The starting design is an antibody Fv set against an archaeal CRM domain-containing protein. All structures and binding outcomes here are computed predictions, and none is a measurement.

Target sequence: MIKRYGTDSALEPTLHIGKAGIEGVVEELKIQLKSRKLVKVRFLRTSFIEGDKKELMQKLADLSGSELVQTRGNTAVYSRKG

Starting design: VH: QVQLQESGPGLVKPSETLSLTCTVSGFTESEYVDHWVRQAPGKGLEWLGVISYSGSTRYNTPFTSRLTISVDTSKNQFSLKLSSVTAADTAVYYCARWDDDFFDHWGQGTLVTVSS VL: EIVLTQSPDFQSVTPKEKVTITCRASQSIDSELHWYQQKPDQSPKLLIKHADELESGIPSRFSGSGSGTDFTLTINSLEAEDAATYYCQQDDKYPYTFGQGTKLEIK

Predicted complex (target, then binder):
């Protein structure tokens, strides 16, 4: 049986972080990582006014107990810690 | 069709305040940030600062004491005030709106000359 | 502050030749480097985003490469309309910065 082909493109973001920041997203990221190996988060440019984007992306990993495994532009991919 | 247009005086006297407004039309997204960038004659591009639609700002270090960027979302405008100008502030000033899909929208630029 | 240093500052080139412009960052910016083209009396125009992604509507003779601190813009077969000044720009860390520019002229 031929396996159904998914795209080779990156995961689609399922979480967006805007001006309100990462606080409310931390718990939703934890929930999604219970059922998904990888979760892609899009950081809207308005979330970066107060600080650098890599710092914010890493802070989300720290607060959610996940691992930051990829960054590109304003997106980041998180995985469960093994 | 997104269009940005700078407006304001093209001549400013030394020690006075340079004031520009950027008017945006044709933009329908609710999430964006707006930038001011300038270019002295014959020189490169210099980033001045950014403002979010909610009014949060960040300025390039040399300008923190003289630069104010503000937004009026009801008019779809954002503006720049640069105080205590000198001849070194003579430049073409560009406004720009950067969205999250990495499409940069730039105005045509306006030359502001600082001269007595 | 992240300093972007371009090379060369100026290059006079023959049409159809390959042109390479480099940009070096003073510290790693991963792939958060973008290339702009600016013709006289015009606003900057985005060519390449995130080091190697060609912007929609830009001719395929333009390409970018690199990560970390060393980046390259390549024009594989120069056209007359490519005479312009080229800038690299980073948005990895505030303040955002541009390279000093590389001016290309046609021989």
């Amino acid at each position: 049986m031929i396996k159904r082909y998914g795209t080779d493109s990156a995961l689609e973001p399922t979480l967006h972080i805007g001006k309100a920041g990462i606080e409310g997203v931390v718990e939703e990221l934890k929930i999604q990582l219970k059922s998904r190996k990888l979760v892609k988060v899009r950081f809207l440019r308005t979330s970066f006014i107060e600080g650098d984007k890599k710092e914010l992306m890493q802070k989300l990993a720290d607060l959610s107990g996940s691992e930051l495994v990829q960054t590109r532009g304003n997106t980041a991919v998180y995985s469960r810690k093994g | 069709q997104v269009q940005l247009q700078e407006s304001g005086p093209g001549l400013v006297k030394p020690s006075e305040t340079l004031s520009l407004t950027c008017t945006v039309s044709g933009f329908t997204e609710s999430e964006y940030v707006d930038h001011w960038v300038r270019q002295a004659p014959g020189k490169g591009l210099e980033w001045l600062g950014v403002i979010s639609y909610s009014g949060s700002t960040r300025y390039n270090t040399p300008f923190t004491s003289r630069l104010t960027i503000s937004v009026d979302t009801s008019k779809n405008q954002f503006s720049l005030k640069l105080s205590s100008v000198t001849a070194a502030d003579t430049a073409v000033y560009y406004c720009a709106r950067w969205d999250d899909d990495f499409f940069d929208h730039w105005g045509q630029g306006t030359l502001v000359t600082v001269s007595s | 502050e992240i300093v972007l240093t371009q090379s060369p500052d100026f290059q006079s080139v023959t049409p159809k030749e390959k042109v390479t412009i480099t940009c070096r960052a003073s510290q790693s910016i991963d792939s958060e480097l973008h290339w702009y083209q600016q013709k006289p009396d015009q606003s900057p125009k985005l060519l390449i985003k995130h080091a190697d992604e060609l912007e929609s509507g830009i001719p395929s003779r333009f390409s970018g490469s690199g990560s970390g601190t060393d980046f390259t813009l390549t024009i594989n077969s120069l056209e007359a309309e490519d005479a312009a000044t080229y800038y690299c720009q980073q948005d990895d860390k505030y303040p955002y910065t541009f390279g000093q520019g590389t001016k290309l002229e046609i021989k």

Binder residues carry H: for the heavy chain or L: for the light chain, and target residues have no prefix. Numbering is sequential along each chain.

The heavy chain lies over the target stretch from L44 to I49, with H:V33 against R45 and T46, and H:V50 against I49. H:R58, H:D100 and L:Y94 hydrogen-bond to the target backbone, while acidic light-chain residues form salt bridges with R45, K53, K54 and R72. Each variant is built on and compared with the template, meaning the best design so far.

## Variant 1: L:S31D

Problem: What does adding a negative charge to CDR-L1 with L:S31D do?

Solution: Predicted binding is essentially unchanged, and the template stays. Serine has no steady contact, whereas aspartate lies against R72 and forms a salt bridge. Meanwhile L:Y94 loses its packing against F48, which may offset the gain.

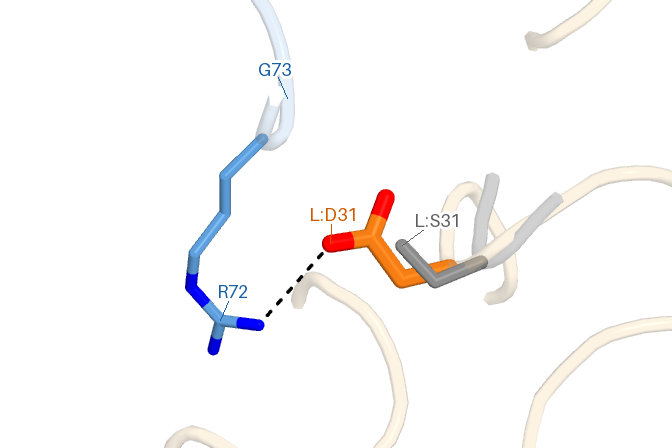
L:S31D near R72 and G73, with the old side chain gray, the new one orange and target residues blue. Throughout, dashed lines are the polar contacts of just the one model drawn; the description keeps to bonds found in a majority of the models.

## Variant 2: H:F102D

Problem: Can CDR-H3 trade an aromatic ring for an acid through H:F102D?

Solution: The modelled interaction gets weaker, so the mutation is dropped. Phenylalanine only grazes R45, while aspartate pairs with it and hydrogen-bonds to N74. H:D104 and the H:D99 backbone also engage R45, but L:D91 loses its salt bridge there. The acids may be competing for one arginine.

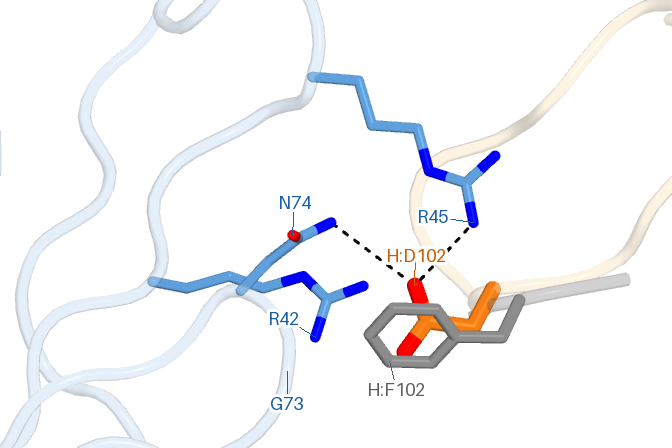
H:F102D beside R42, R45, G73 and N74.

## Variant 3: H:R58Y and L:D30E

Problem: What follows from combining H:R58Y in CDR-H2 with L:D30E in CDR-L1?

Solution: Predicted binding is greatly reduced, and the pair is discarded. In the template, H:R58 hydrogen-bonds to the backbone of I49 and E50, and L:D30 pairs with K54. The variant cannot be placed reliably on the target, so its contacts are unknown, and either mutation could be responsible.

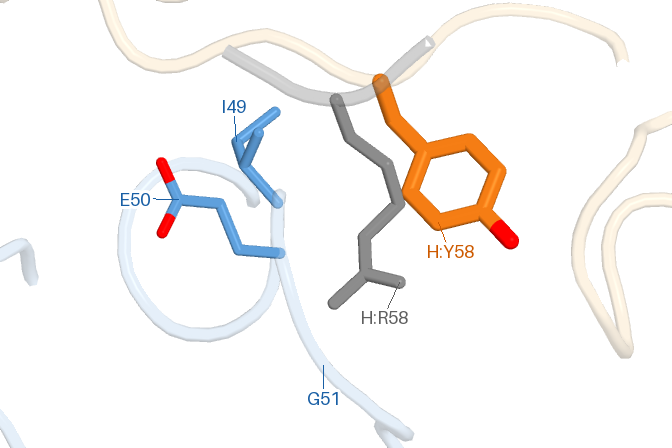
H:R58Y with I49, E50 and G51.

## Variant 4: H:D100L and L:E32R

Problem: Suppose two acids are replaced, by H:D100L in CDR-H3 and L:E32R in CDR-L1. What happens?

Solution: The modelled interaction gets far weaker, and neither is kept. H:D100 normally touches L44 and bonds to R42 and the R45 backbone, while L:E32 pairs with K53. No trustworthy pose emerges. Leucine has no side-chain hydrogen bonds to offer, and arginine could repel K53, but these effects cannot be separated.

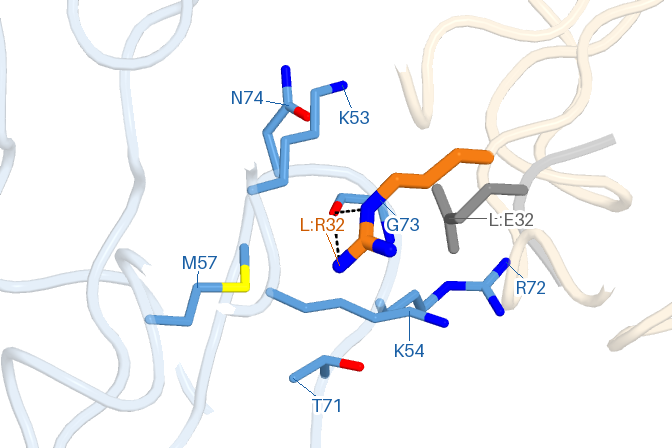
L:E32R among residues including K53, K54, R72 and G73.

## Variant 5: L:E32N

Problem: How does a short, neutral amide fare at that CDR-L1 position, as L:E32N?

Solution: Predicted binding is improved, and this becomes the template. Asparagine gives up glutamate's salt bridge to K53 and its contacts with G73, yet still rests against K53 and hydrogen-bonds to it. Next door, L:S31 gains a hydrogen bond to R72. A smaller, uncharged residue may let this acidic loop settle more comfortably.

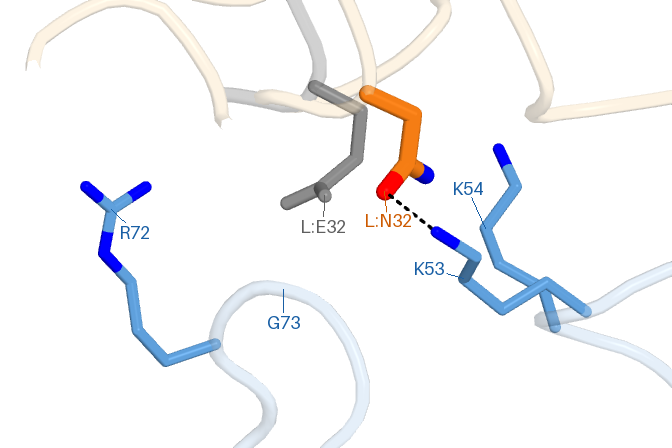
L:E32N beside K53, K54, R72 and G73.

## Variant 6: L:D30W

Problem: What does the bulky ring of L:D30W bring to CDR-L1?

Solution: The modelled interaction stays about level, so aspartate remains. Tryptophan exchanges the K54 salt bridge for packing against I2, K54 and T71. L:D92 gains contacts with K53 and K54, but L:S31 and L:H50 lose hydrogen bonds to R72. The gains and losses appear to cancel.

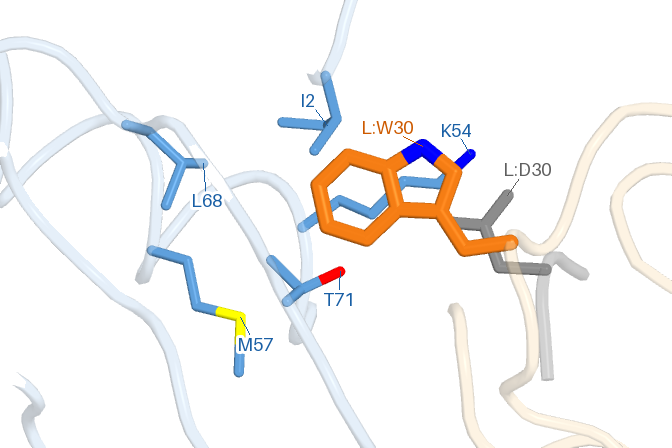
L:D30W with I2, K54, M57, L68 and T71.

## Variant 7: H:D101Y

Problem: Does replacing a CDR-H3 acid with a ring, H:D101Y, matter?

Solution: Predicted binding hardly moves, and the template stands. Both side chains merely brush R42. New contacts from L:D92 to K53 and L:Y94 to G51 come alongside lost hydrogen bonds from L:S31 and L:H50 to R72.

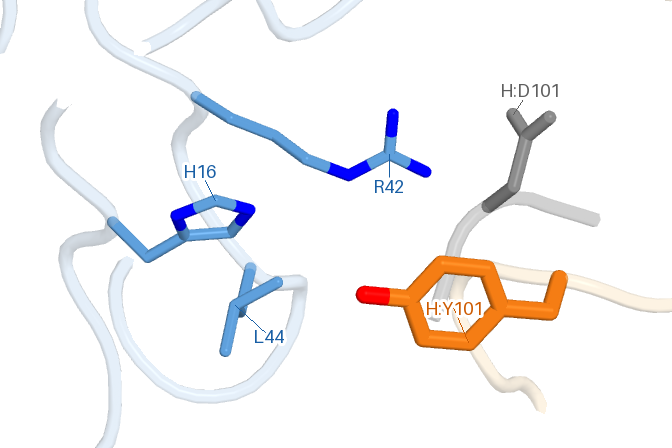
H:D101Y near H16, R42 and L44, with the old binder overlaid on the new pose.

## Variant 8: H:Y32L and H:F102D

Problem: What if CDR-H1 and CDR-H3 each lose a ring, through H:Y32L and H:F102D?

Solution: The modelled interaction gets stronger, and both mutations enter the template. The tyrosine grazes T46 and the phenylalanine leans on R45, but neither replacement touches the target steadily. H:S30 gains a hydrogen bond to K19 and L:Y94 meets G51, while H:E31 loses its bond to T46 and H:Y53 leaves K19.

These contacts do not clearly explain the gain, and neither mutation can take sole credit. Unlike in variant 2, H:D102 does not displace L:D91 from R45, which may be why it is tolerated here.

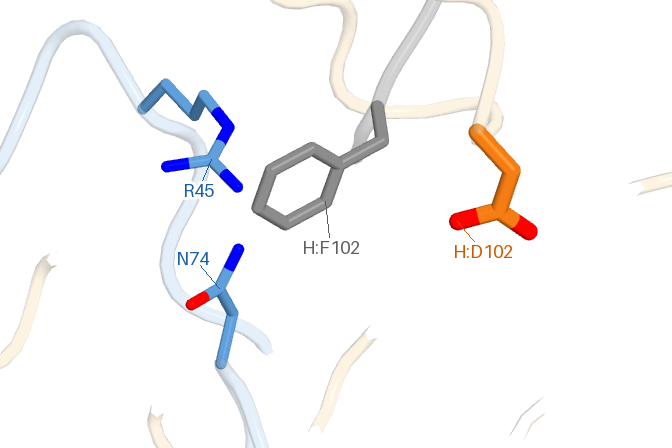
H:F102D with R45 and N74.

## Variant 9: H:D104E

Problem: What comes of lengthening a CDR-H3 acid with H:D104E?

Solution: Predicted binding is about the same, and the mutation is left out. Neither acid has a steady target contact. The backbone hydrogen bond from H:D100 to R42 disappears without evident cost.

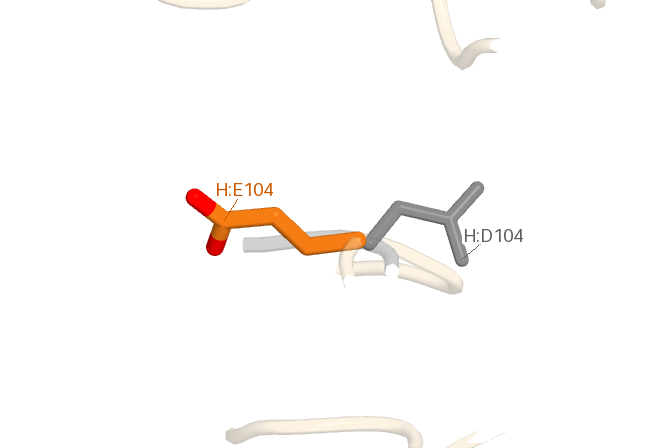
H:D104E, with no target residue near enough to draw.

## Variant 10: H:Y53Q

Problem: How does CDR-H2 respond when H:Y53Q swaps a ring for an amide?

Solution: The modelled interaction holds steady, and so does the template. Neither residue engages the target consistently, which may explain the indifference, although H:D100 loses its bond to R42 and its packing against R45.

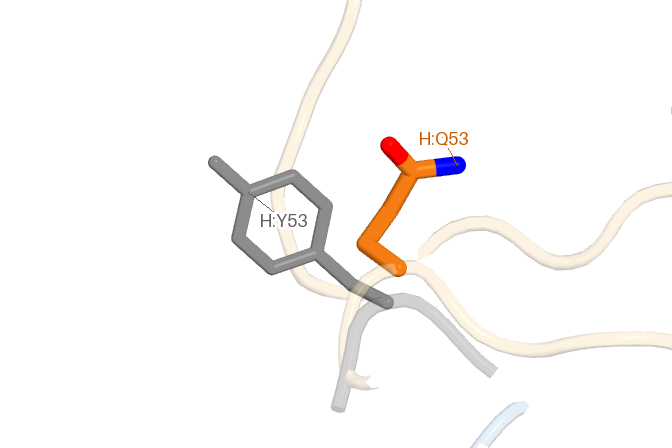
H:Y53Q, with no target residue in drawing range.

## Variant 11: L:S31D

Problem: What does the CDR-L1 mutation L:S31D do on the present template?

Solution: It improves predicted binding and is carried forward. Where serine only skims R72, aspartate presses against it, forms a salt bridge and hydrogen-bonds to the G73 backbone. L:E53 also packs against R72.

In variant 1 this mutation sits beside L:E32, an acid that bonds to the G73 backbone in the starting design. L:E32N may have freed that site and eased repulsion, though the heavy chain has changed too.

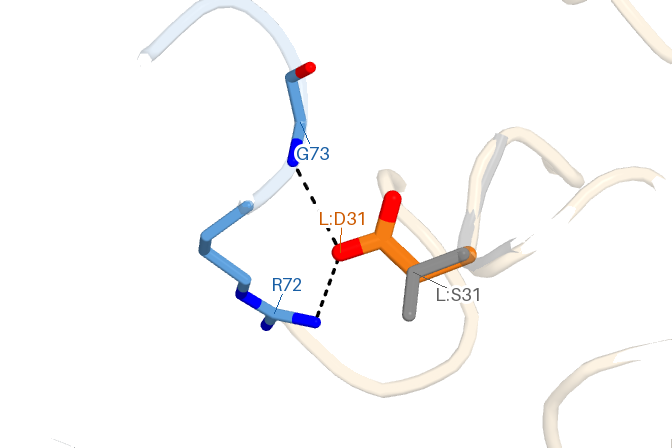
L:S31D beside R72 and G73.

## Variant 12: H:Y53Q and H:D104E

Problem: What do H:Y53Q in CDR-H2 and H:D104E in CDR-H3 do together?

Solution: Predicted binding is effectively unchanged, and neither is adopted. Both positions lack steady target contacts before and after.

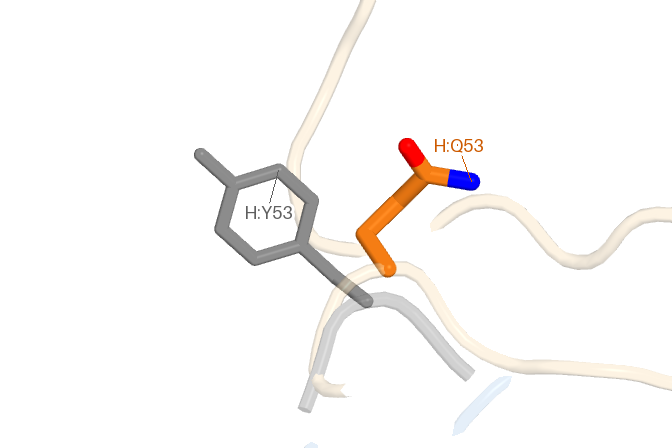
H:Y53Q, with no target residue close enough to show.

## Variant 13: H:S30P and L:N32Q

Problem: How does a proline in CDR-H1, H:S30P, combine with a longer amide in CDR-L1, L:N32Q?

Solution: Predicted binding is reduced, so the template stays. Proline touches K19 but loses serine's hydrogen bond. Glutamine keeps the K53 contacts and reaches G73, as the original glutamate does. H:W98 engages R45, but the contacts of H:R58 with E50, H:D101 with R42 and L:Y94 with G51 vanish. Extra length at L:32 may shift the fit, although the proline could equally be at fault.

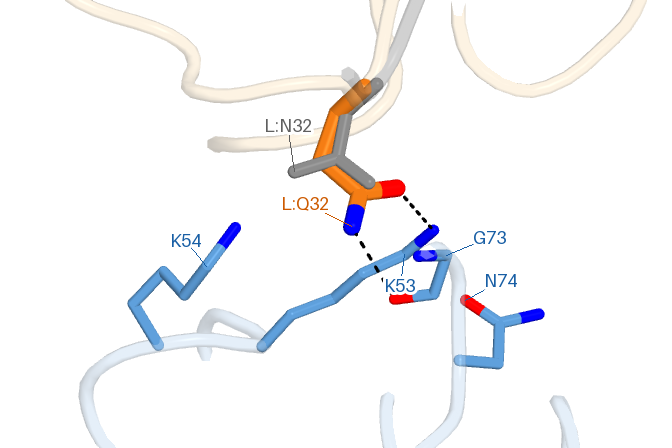
L:N32Q near K53, K54, G73 and N74.

## Variant 14: H:R58Y and L:S28A

Problem: What happens when H:R58Y in CDR-H2 accompanies L:S28A in CDR-L1?

Solution: The modelled interaction gets much weaker, and both are rejected. Tyrosine just grazes I49, losing arginine's hydrogen bonds to the I49 and E50 backbone. Packing of H:S52 on I49, L:E53 on R72 and L:K93 on D52 also goes, despite new contacts elsewhere. Since L:28 scarcely reaches K54 either way, and variant 3 shares H:R58Y, losing the arginine is the likelier cause, though it is not tested alone.

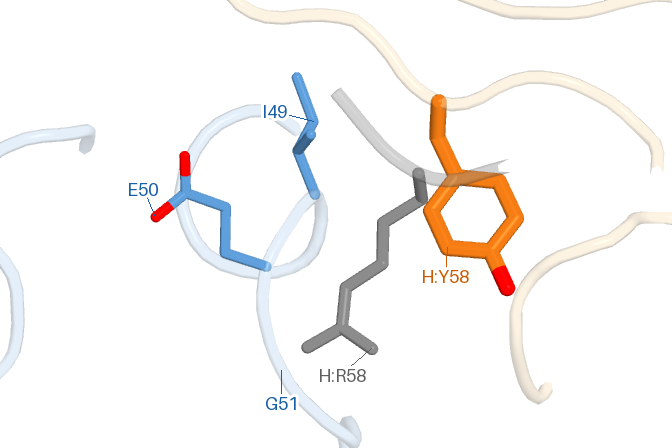
H:R58Y beside I49, E50 and G51.

## Variant 15: H:Y53Q

Problem: How does H:Y53Q in CDR-H2 fare by itself on this template?

Solution: Predicted binding is much as before, and tyrosine stays. Neither side chain holds the target, and the loss of the salt bridge between L:K93 and D52 has no clear effect.

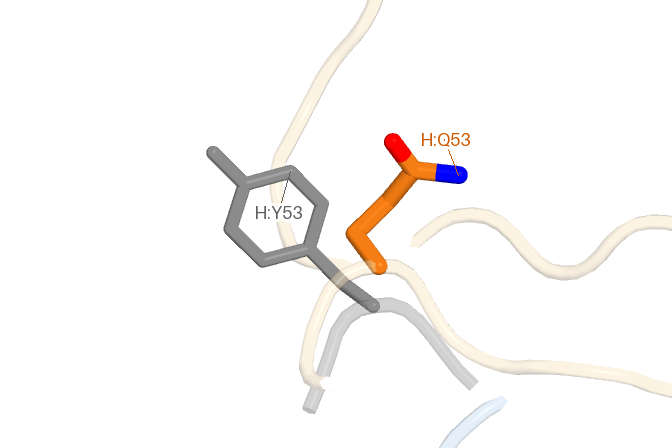
H:Y53Q, too far from any target residue for one to be drawn.

## Variant 16: H:E31D

Problem: What does shortening a CDR-H1 acid through H:E31D do?

Solution: The modelled interaction is about as strong, and the template is retained. Aspartate keeps the bond to the K19 backbone and the packing against L44 and T46, which seem sufficient. Packing against G18 and K19 is lost, as is the salt bridge from H:D101 to R42.

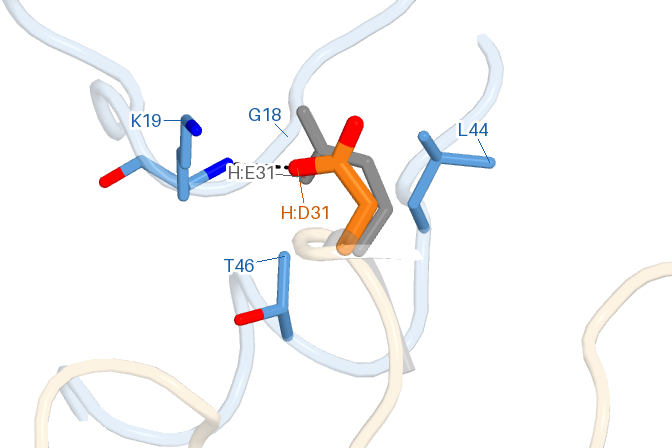
H:E31D with G18, K19, L44 and T46.

## Variant 17: H:D104E

Problem: Does H:D104E alone in CDR-H3 affect this template?

Solution: Predicted binding shows no real change, so the mutation is not kept. Both acids remain out of steady contact with the target.

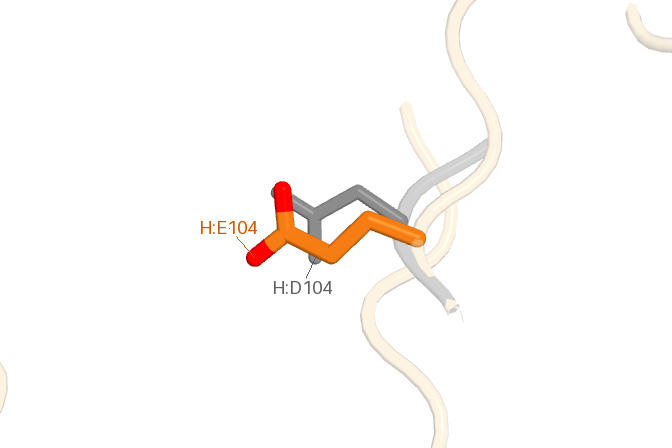
H:D104E, with no target residue close enough to appear.

## Variant 18: H:L32Y and H:D104E

Problem: What if H:L32Y restores the CDR-H1 tyrosine alongside H:D104E?

Solution: The modelled interaction remains comparable, and the template stands. Both positions acquire contacts: the tyrosine backbone bonds to T46, and glutamate pairs with R45 as L:D91 lets go of it. H:E31, H:Y53 and H:W98 gain contacts too. Because H:D104E alone is neutral, leucine at H:32 appears dispensable here.

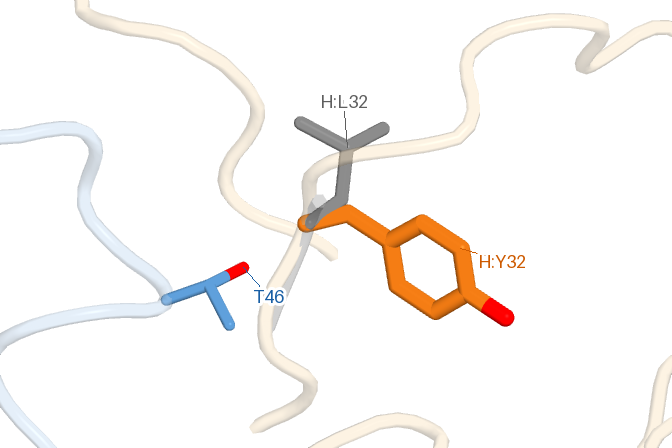
H:L32Y beside T46.

## What the target wants

The best design is variant 11, carrying H:Y32L, H:F102D, L:S31D and L:E32N. Its predicted binding is greatly improved over the start, and its interface is modelled with confidence.

Final design: VH: QVQLQESGPGLVKPSETLSLTCTVSGFTESELVDHWVRQAPGKGLEWLGVISYSGSTRYNTPFTSRLTISVDTSKNQFSLKLSSVTAADTAVYYCARWDDDDFDHWGQGTLVTVSS VL: EIVLTQSPDFQSVTPKEKVTITCRASQSIDDNLHWYQQKPDQSPKLLIKHADELESGIPSRFSGSGSGTDFTLTINSLEAEDAATYYCQQDDKYPYTFGQGTKLEIK

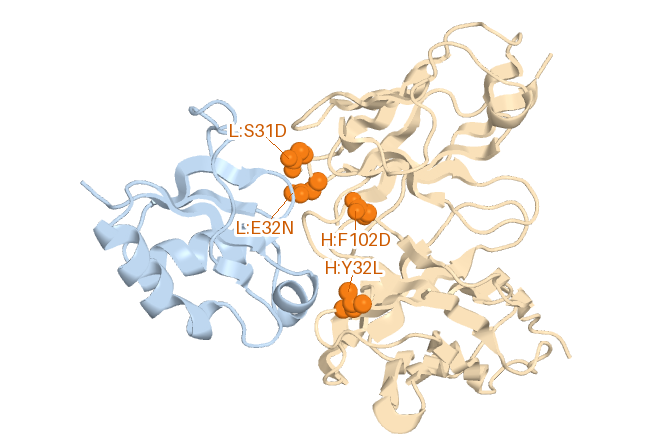
The final complex, with the target pale blue, the binder pale orange and side chains that differ from the start as orange spheres.

The predictions favor light-chain acids facing the target's basic residues: L:D31, L:D52 and L:E53 at R72, L:D91 at R45 and K53, and L:D92 at K54. At L:32 they prefer a short, neutral asparagine, even at the price of a salt bridge. L:30 accepts either aspartate or tryptophan.

The favored interface also holds the target backbone through H:R58, H:D100, L:Y94 and an acid at H:31, with small residues at H:33, H:50 and H:52 against the helix bearing R45, T46 and I49. H:Y32L and H:F102D help as a pair for unclear reasons, while H:53, H:101 and H:104 tolerate the substitutions tried.

The predictions argue against replacing H:R58 or H:D100, or placing proline at H:30 or glutamine or arginine at L:32, although these warnings come from paired mutations. They also give no reward for crowding acids onto R45 at the expense of L:D91. An added charge appears to help only when its neighbors leave it a partner.